Designing a nanobody against a bacterial DUF1636 protein

A lysine on one of the target's helices stood out at this site, with the nanobody's CDR1 and CDR3 loops converging on it through hydrogen bonds. The target was a bacterial DUF1636 domain-containing protein. All structures and outcomes here were computed predictions, and binding was never measured.

Target sequence: MYTIGLRYCGGCNPQIDRTRVVKDFREGIAKLETAVDITTDRSRAVDLLLLINGCEHACLEEDYSERDGPIISVEGLMVDRRPVEEDRISETLVEKIVRMISSSAH

Starting nanobody (VHH): QVQLVESGGGLVQPGGSLRLSCVASGFTDSSTIDNWFRQAPGKEREFVAGVFGTNGPPYYADSVKGRFTVSRDDAKNTVYLQMNSLKPEDTGVYYCKRSGFYSNYVLWGQGTQVTVSS

Predicted starting complex, target first:
Amino acid sequence: MYTIGLRYCGGCNPQIDRTRVVKDFREGIAKLETAVDITTDRSRAVDLLLLINGCEHACLEEDYSERDGPIISVEGLMVDRRPVEEDRISETLVEKIVRMISSSAH
Amino acid sequence: QVQLVESGGGLVQPGGSLRLSCVASGFTDSSTIDNWFRQAPGKEREFVAGVFGTNGPPYYADSVKGRFTVSRDDAKNTVYLQMNSLKPEDTGVYYCKRSGFYSNYVLWGQGTQVTVSS
């Protein structure tokens, strides 16, 4: 079981529709037929933190570090600081997660 | 119309190998999730292996890791399942399934029989 911690920020002026990005992401993950659990419960241990920042300032990155485990960050129209079209963000996230699951020993 | 057709099934001895093909006709969407499932007699259909996108990494059920390899050839619009070190437990009807990442469509193939018997 691979557990993903979703984290949101209020942020500055958002550049993306975070609700839609997260909806498409959850639906995409479900289509993979893999054992992945997604939680916003901060008390749960997670294998990956997914930070959903509404803009390039990426305020959540100040609250988390590599000590918290692996991180994927959406920073407005970027994923891990690489530009991405808004309508491809969710697909990019799922691809990165599958790559991480495939490369990790559990 | 758009359809998926599996082939490559057959009868094989334990320890043998088979390669299944799933050909998608009339379809060009690159944002697809392609999964293999199997169903043994009297059991529910179970996930075997999958691949996402043009160059996405494959992923596998624990029962087939290290023995099966899924791959995708976009030029031929075909998804493959290479099955090595086959066991009697691998016996069943194998189905390919294609889902659109951003859409609600789902396509299933008709299935191909794999029989592993001593």
């Amino acid at each position: 079981m691979y557990t993903i911690g979703l984290r949101y920020c209020g942020g500055c002026n958002p550049q993306i529709d975070r609700t839609r990005v997260v909806k498409d992401f959850r639906e995409g993950i479900a289509k993979l037929e893999t054992a992945v659990d997604i939680t916003t419960d901060r008390s749960r241990a997670v294998d990956l933190l997914l930070l959903i920042n509404g803009c390039e300032h990426a305020c959540l990155e100040e609250d988390y570090s590599e000590r918290d485990g692996p991180i994927i960050s959406v920073e407005g129209l970027m994923v891990d600081r690489r530009p991405v079209e808004e309508d491809r963000i969710s697909e990019t996230l799922v691809e990165k997660i599958v790559r991480m699951i495939s490369s990790s020993a559990h | 119309q758009v359809q998926l057709v599996e082939s490559g099934g057959g009868l094989v001895q334990p320890g043998g190998s088979l390669r299944l093909s799933c050909v998608a006709s009339g379809f060009t969407d690159s944002s697809t999730i392609d999964n293999w499932f199997r169903q043994a007699p009297g059991k529910e259909r179970e996930f075997v292996a999958g691949v996402f996108g043009t160059n996405g990494p494959p992923y596998y059920a624990d029962s087939v890791k290290g023995r099966f390899t899924v791959s995708r050839d976009d030029a031929k619009n075909t998804v493959y399942l290479q099955m090595n070190s086959l066991k009697p437990e691998d016996t069943g009807v194998y189905y390919c399934k294609r889902s659109g990442f951003y859409s609600n469509y789902v396509l299933w193939g008709q299935g191909t029989q794999v029989t592993v018997s001593s």

Numbering is sequential along each chain, and residues not marked as the target's belong to the nanobody. That lysine, target K31, was hydrogen-bonded to N35 and to the backbones of G100, F101 and S103. Nearby, target E33 formed a salt bridge with K97 and lay against framework residues F37 and F47. CDR2 and the aromatic rings of CDR3 covered another helix, which carried target E91, V94, E95 and V98. Each round mutated the best sequence so far, called the working design.

Round 1 made F101->L and S103->K in CDR3, for a large predicted loss. The F101 ring had rested against target G28, S90, E91 and V94, while the S103 backbone bonded to target K31. The variant could not be placed reliably. Because glycine leaves room for a flat ring to approach a helix, leucine may have fitted less well, though either mutation could have been responsible.

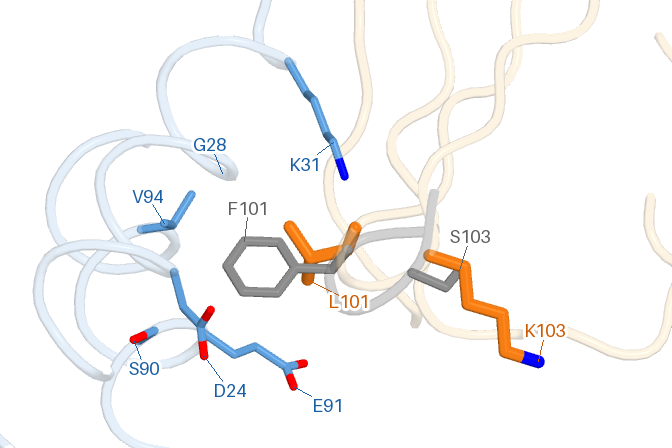
F101->L and S103->K near target G28, K31 and E91, with old side chains gray, new ones orange and target residues blue. These views use one predicted model apiece and draw its polar contacts as dashes; the discussion ignores those that don't recur across predictions.

In round 2, F52->Y, P57->L, S99->G and Y102->L made the modelled interface deteriorate sharply. F52 and P57 had lined the helix from target E91 to R99, Y102 had reached target D24, D87 and E91, and S99 had only grazed target K31. No dependable binding arrangement remained to show which change mattered.

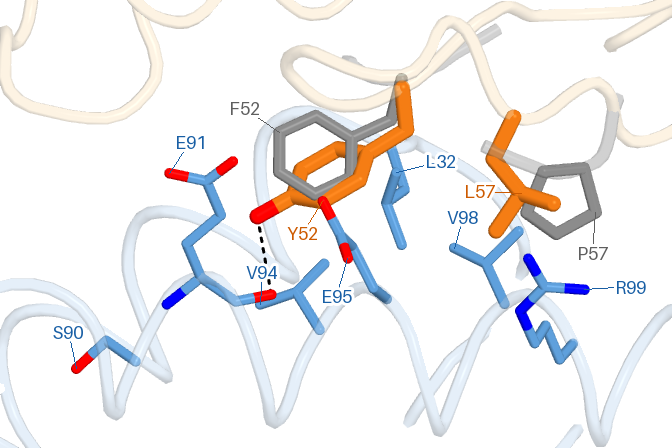
F52->Y and P57->L beside target E91, V94, E95, V98 and R99.

Round 3 paired N35->D with F101->W, and predicted affinity was much lower. N35 had hydrogen-bonded to the backbone of target K31. Aspartate lacks the amide's hydrogen-bond donor and brought a negative charge close to target E33, a plausible source of repulsion. Tryptophan kept most of the phenylalanine's contacts but missed target S90, and Y102 lost its bond to the backbone of target E91.

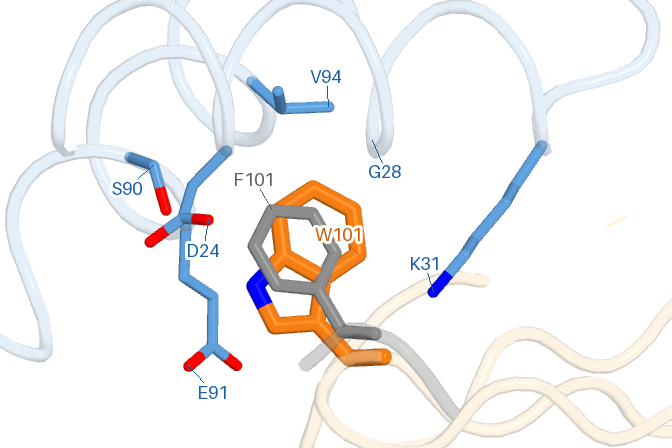
F101->W among target G28, K31, S90, E91 and V94.

The mutations of round 4, I33->F, N55->G, K97->Y and F101->L, were expected to hurt badly. I33 had leaned on target K31 and L32, whereas N55 had hardly reached target R99. Tyrosine could not replace the K97 salt bridge to target E33, and the F101 ring was gone too. Both were plausible costs, but the variant's position was too uncertain to confirm them.

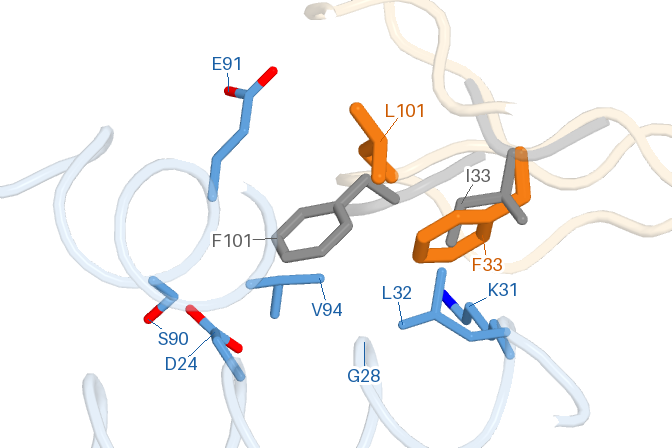
F101->L and I33->F overlaid on the earlier pose, near target G28, K31, L32 and V94.

Round 5 combined N35->D with G100->W and brought another large predicted loss. Both original residues had bonded to target K31, and the variant found no convincing placement. Aspartate may again have repelled target E33, while tryptophan may have crowded a loop whose backbone met the target directly.

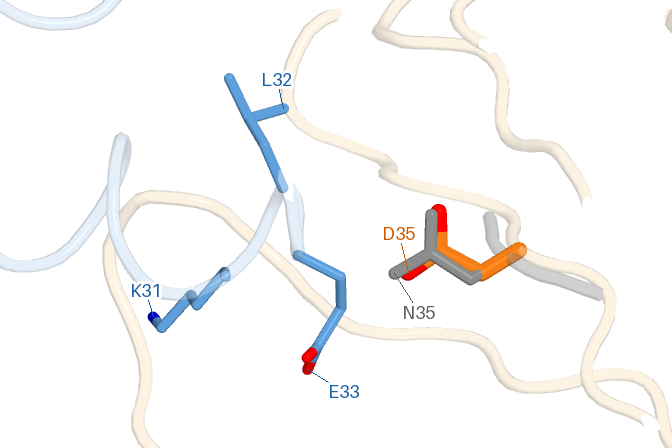
N35->D overlaid on the earlier pose, beside target K31, L32 and E33.

With S31->I and P57->V in round 6, the modelled interface improved. In CDR1, isoleucine exchanged serine's hydrogen bond to target E91 for packing against the same residue, whose side chain has a nonpolar stem beneath its charge. In CDR2, valine kept proline's contacts with target V98 and R99 and added target E95. N55 also gained a hydrogen bond to target E95, and F52 reached target V98, suggesting that CDR2 had settled closer to the helix. Neither mutation was tested alone, and both entered the working design.

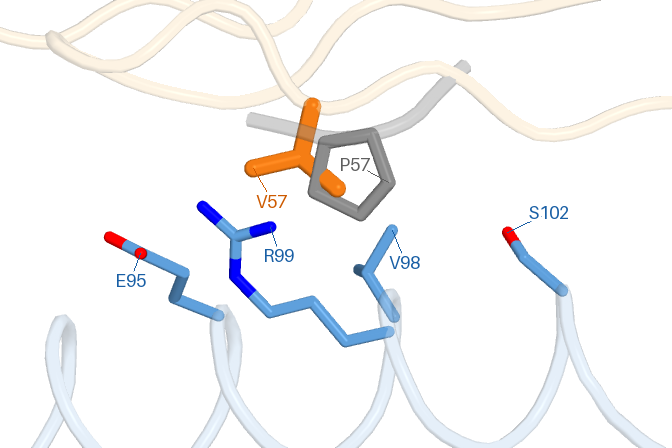
P57->V beside target E95, V98, R99 and S102.

Round 7 introduced I31->V, N35->R, P58->D and Y59->G, leaving predicted affinity far lower. Valine still touched target E91, and arginine even formed a salt bridge with target E33. However, position 58 lost its backbone bond to target S102, and glycine gave up the Y59 contacts with target L32, T34 and V98. Stripping away that ring may have outweighed the new charge pair.

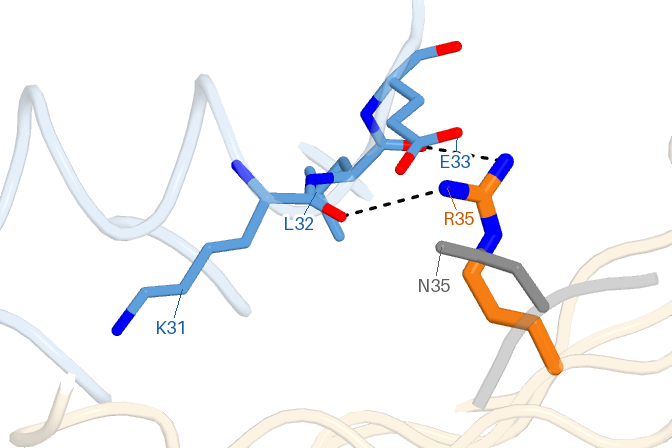
N35->R beside target K31, L32 and E33.

F52->M, Y59->L, G100->Y and Y102->N, in round 8, gave a large predicted loss. Methionine kept target V94 and E95 but lost target E91 and V98. Leucine met target V98 and I101 while leaving target L32 and T34, and asparagine retained almost none of the Y102 contacts. The backbone bond at position 100 survived, so reduced aromatic coverage at the other positions seemed a likely cause.

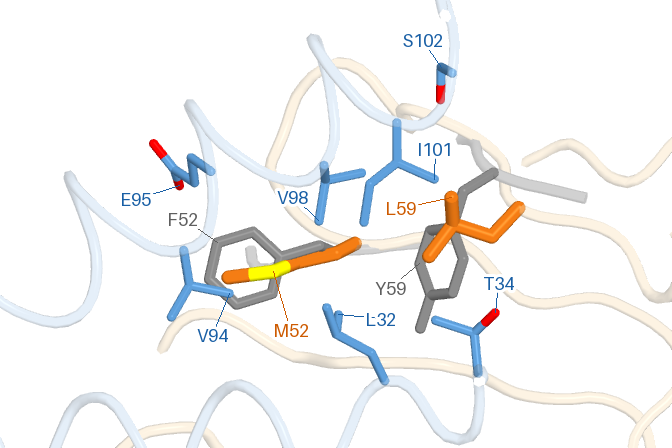
Y59->L and F52->M near target L32, T34, V94, V98 and I101.

Round 9 tried N35->L and Y59->N, which were expected to hurt. Leucine could not reproduce the N35 hydrogen bond to the backbone of target K31, and the short asparagine at 59 reached only target V98. The K97 salt bridge to target E33 also disappeared. New bonds from T54 to target R88 and E91 apparently did not compensate.

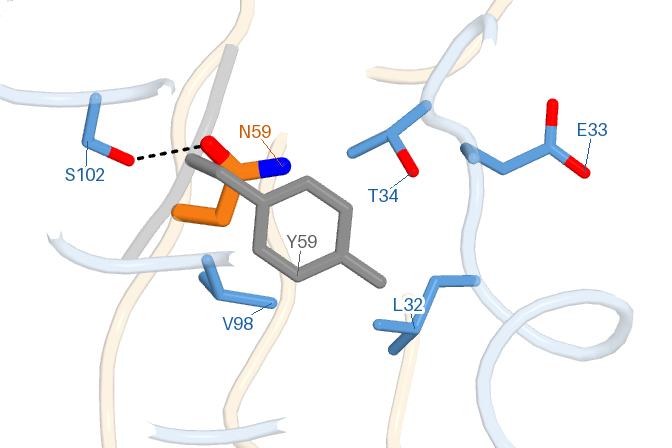
Y59->N near target L32, T34 and V98.

After I31->Q and F101->L in round 10, the modelled interface deteriorated greatly. Glutamine left target E91 and merely brushed target R88. Leucine touched target E91 but lost target G28, S90 and V94, along with the backbone bond to target K31. Neighbouring Y102 lost packing as well, suggesting that the F101 ring helped seat this part of CDR3.

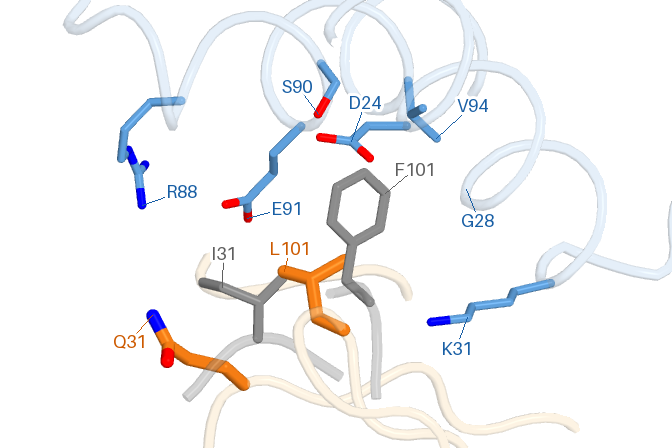
F101->L and I31->Q among target G28, K31, R88, E91 and V94.

Round 11 made I31->P, I33->L, Y59->K and Y102->K, and predicted affinity fell steeply. Proline still met target E91, but leucine lost target L32. K59 hydrogen-bonded to target T34 and K102 to the backbone of target D87, yet neither covered the surface its tyrosine had. Flexible lysines were probably poor substitutes for broad rings, and N35 also lost its bond to target K31.

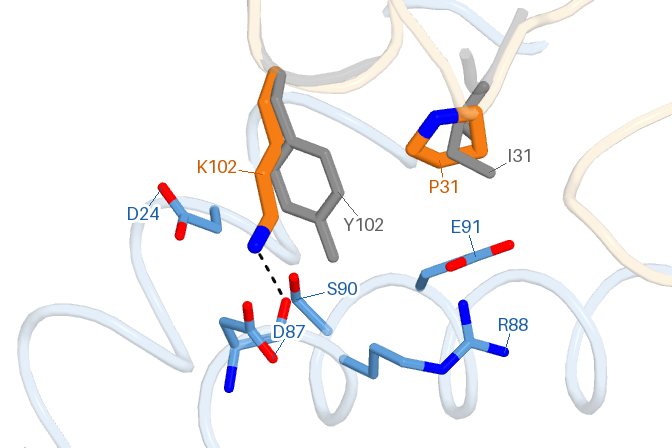
Y102->K and I31->P near target D24, D87 and E91.

Y59->R and Y102->R produced a predicted loss in round 12. R59 preserved the contacts with target L32 and V98 but not target T34. R102 made a salt bridge with target D24 and still bonded to target D87, while letting go of target E91. I31 and I33 lost some packing too. Matching an acidic patch with positive charge seemed insufficient to replace the tyrosines' fit.

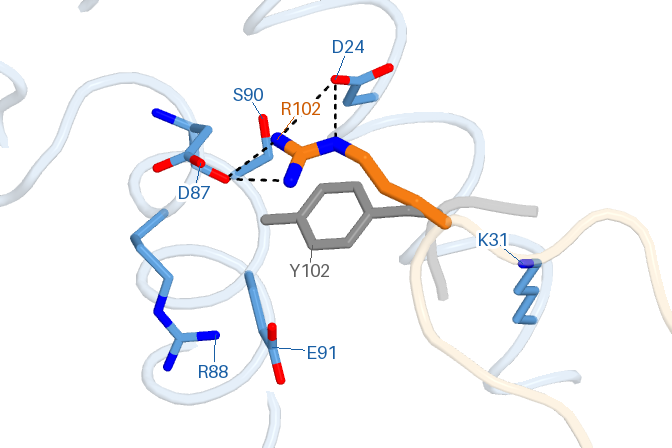
Y102->R near target D24, D87 and E91.

In round 13, V57->F, Y59->E, S99->N and S103->D were expected to hurt severely. V57 and Y59 had shared target V98, while S99 and S103 had met target K31. The complex could not be modelled with confidence, so crowding by phenylalanine or repulsion between the new acids and this acid-rich site remained conjecture.

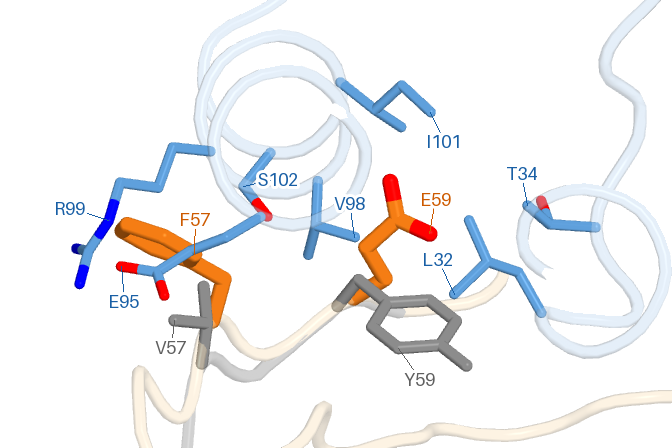
Y59->E and V57->F overlaid on the earlier pose, near target L32, T34, E95 and V98.

Round 14 tested I33->M and F52->W, with a large predicted loss. Methionine kept target K31 but lost target L32, as leucine had, hinting that isoleucine's branching suited this spot. Tryptophan touched the same residues as F52, yet N35 lost its bond to target K31 and Y102 left target D24. The bigger ring may have displaced the nanobody slightly.

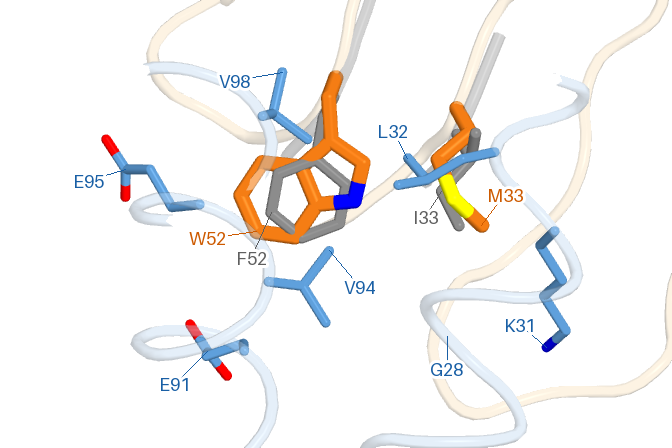
F52->W and I33->M among target K31, L32, E91, V94 and V98.

With I33->R, F52->L, P58->A and Y102->F in round 15, predicted affinity was much lower. Arginine put a positive charge where I33 had touched target K31, and phenylalanine removed the hydroxyl from a residue that had bonded to target D87 and E91. F52 and P58 had contacted the helix between target E91 and S102. Without a trustworthy pose, these effects could not be separated.

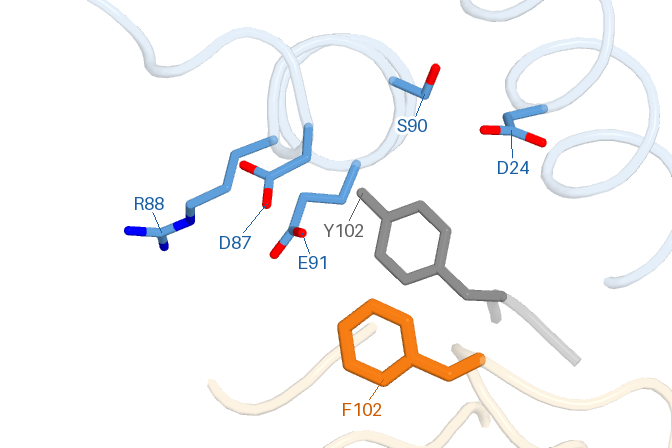
Y102->F overlaid on the earlier pose, near target D24, D87 and E91.

Round 16 changed CDR3 with G100->D, F101->M, Y102->Q and S103->P, and the modelled interface deteriorated severely. Position 100 kept its backbone bond to target K31, but positions 101 and 103 lost theirs. Proline has no backbone hydrogen to donate and also restricts loop shape, which may have contributed. Methionine missed target V94, and glutamine made no lasting contact.

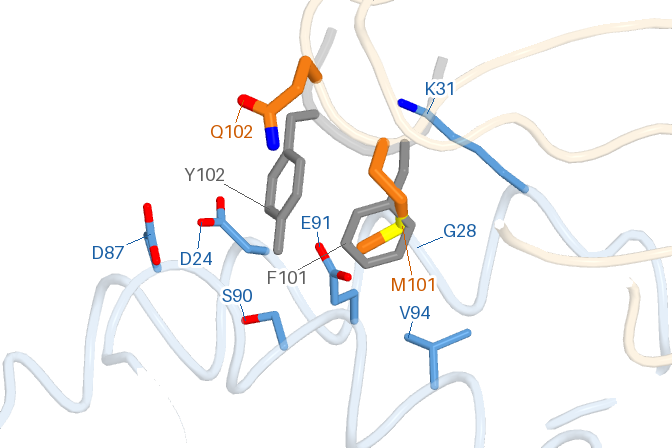
F101->M and Y102->Q among target D24, G28, K31, E91 and V94.

Round 17 brought F52->V, G56->A, Y105->N and V106->T, for a predicted gain. Where phenylalanine had spread across target E91, V94, E95 and V98, valine sat against the nonpolar target L32 and V98. I33 reached target G28 and T54 bonded to target E91, although P58, Y59 and Y102 gave up hydrogen bonds. A compact valine may have allowed a closer fit, but similar T54 bonds had appeared in losing variants. The other mutated positions had no persistent target contact before or after, so indirect contributions could not be excluded. All four mutations joined the working design.

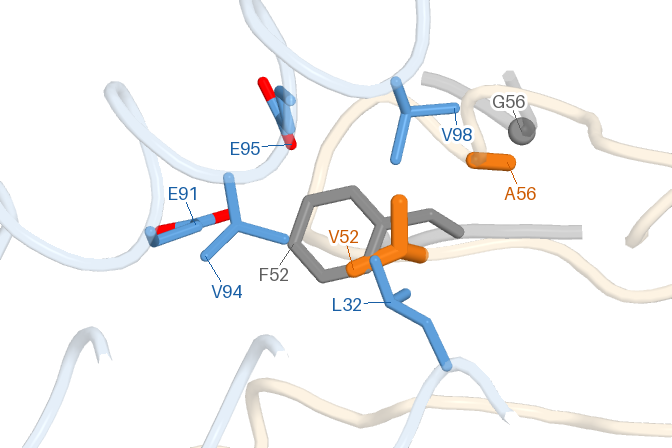
F52->V and G56->A near target L32, E91, V94, E95 and V98.

In round 18, N35->D, V52->L, N55->K and Y102->D led to a large predicted loss. N35 had bonded to target K31, V52 had touched target L32 and V98, and N55 had bonded to target E95. The variant had no reliable placement. Repulsion was plausible, since the aspartates replaced residues near target E33, D24 and E91.

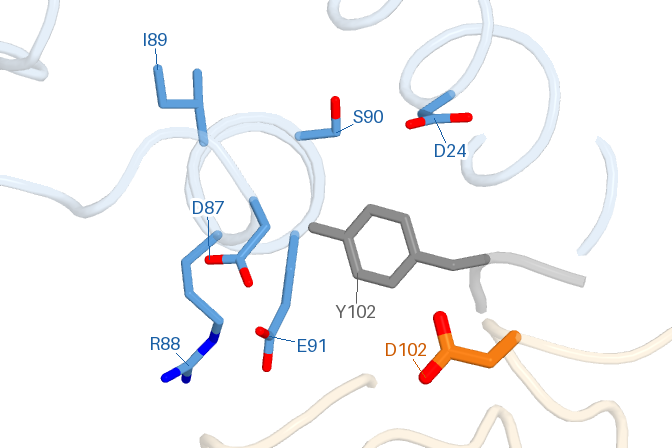
Y102->D overlaid on the earlier pose, near target D24, D87 and E91.

The best design overall was the working design from round 17, a large predicted gain over the start. It carried S31->I, F52->V, G56->A, P57->V, Y105->N and V106->T, and its interface was modelled with confidence.

Final sequence: QVQLVESGGGLVQPGGSLRLSCVASGFTDSITIDNWFRQAPGKEREFVAGVVGTNAVPYYADSVKGRFTVSRDDAKNTVYLQMNSLKPEDTGVYYCKRSGFYSNNTLWGQGTQVTVSS

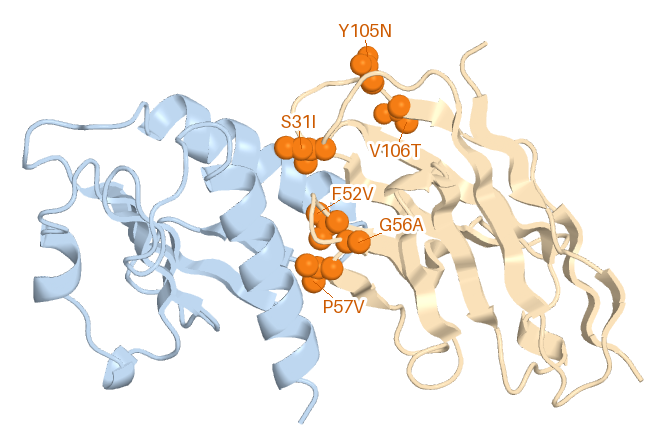
The final complex, with the target pale blue, the nanobody pale orange and side chains that differ from the start as orange spheres.

The predictions favored a binder that held target K31 through a neutral amide at N35 and the backbones of G100, F101 and S103, and met target E33 with K97, F37 and F47. They favored phenylalanine at 101 against target G28 and V94, tyrosine at 102 among target D24, D87 and E91, and tyrosine at 59 across target L32, T34 and V98. Elsewhere they preferred compact, branched nonpolar side chains: I31 on target E91, I33 and V52 around target L32, and V57 on target V98. Small polar T54 and N55 supplied hydrogen bonds to target R88, E91 and E95.

They disfavored replacing the rings at 59, 101 and 102, exchanging I33 or N35, and adding acids near the target's own acidic residues. New salt bridges did not rescue variants that lost packing. Because every round changed several residues, these preferences were inferences from combinations, best supported where different variants pointed the same way.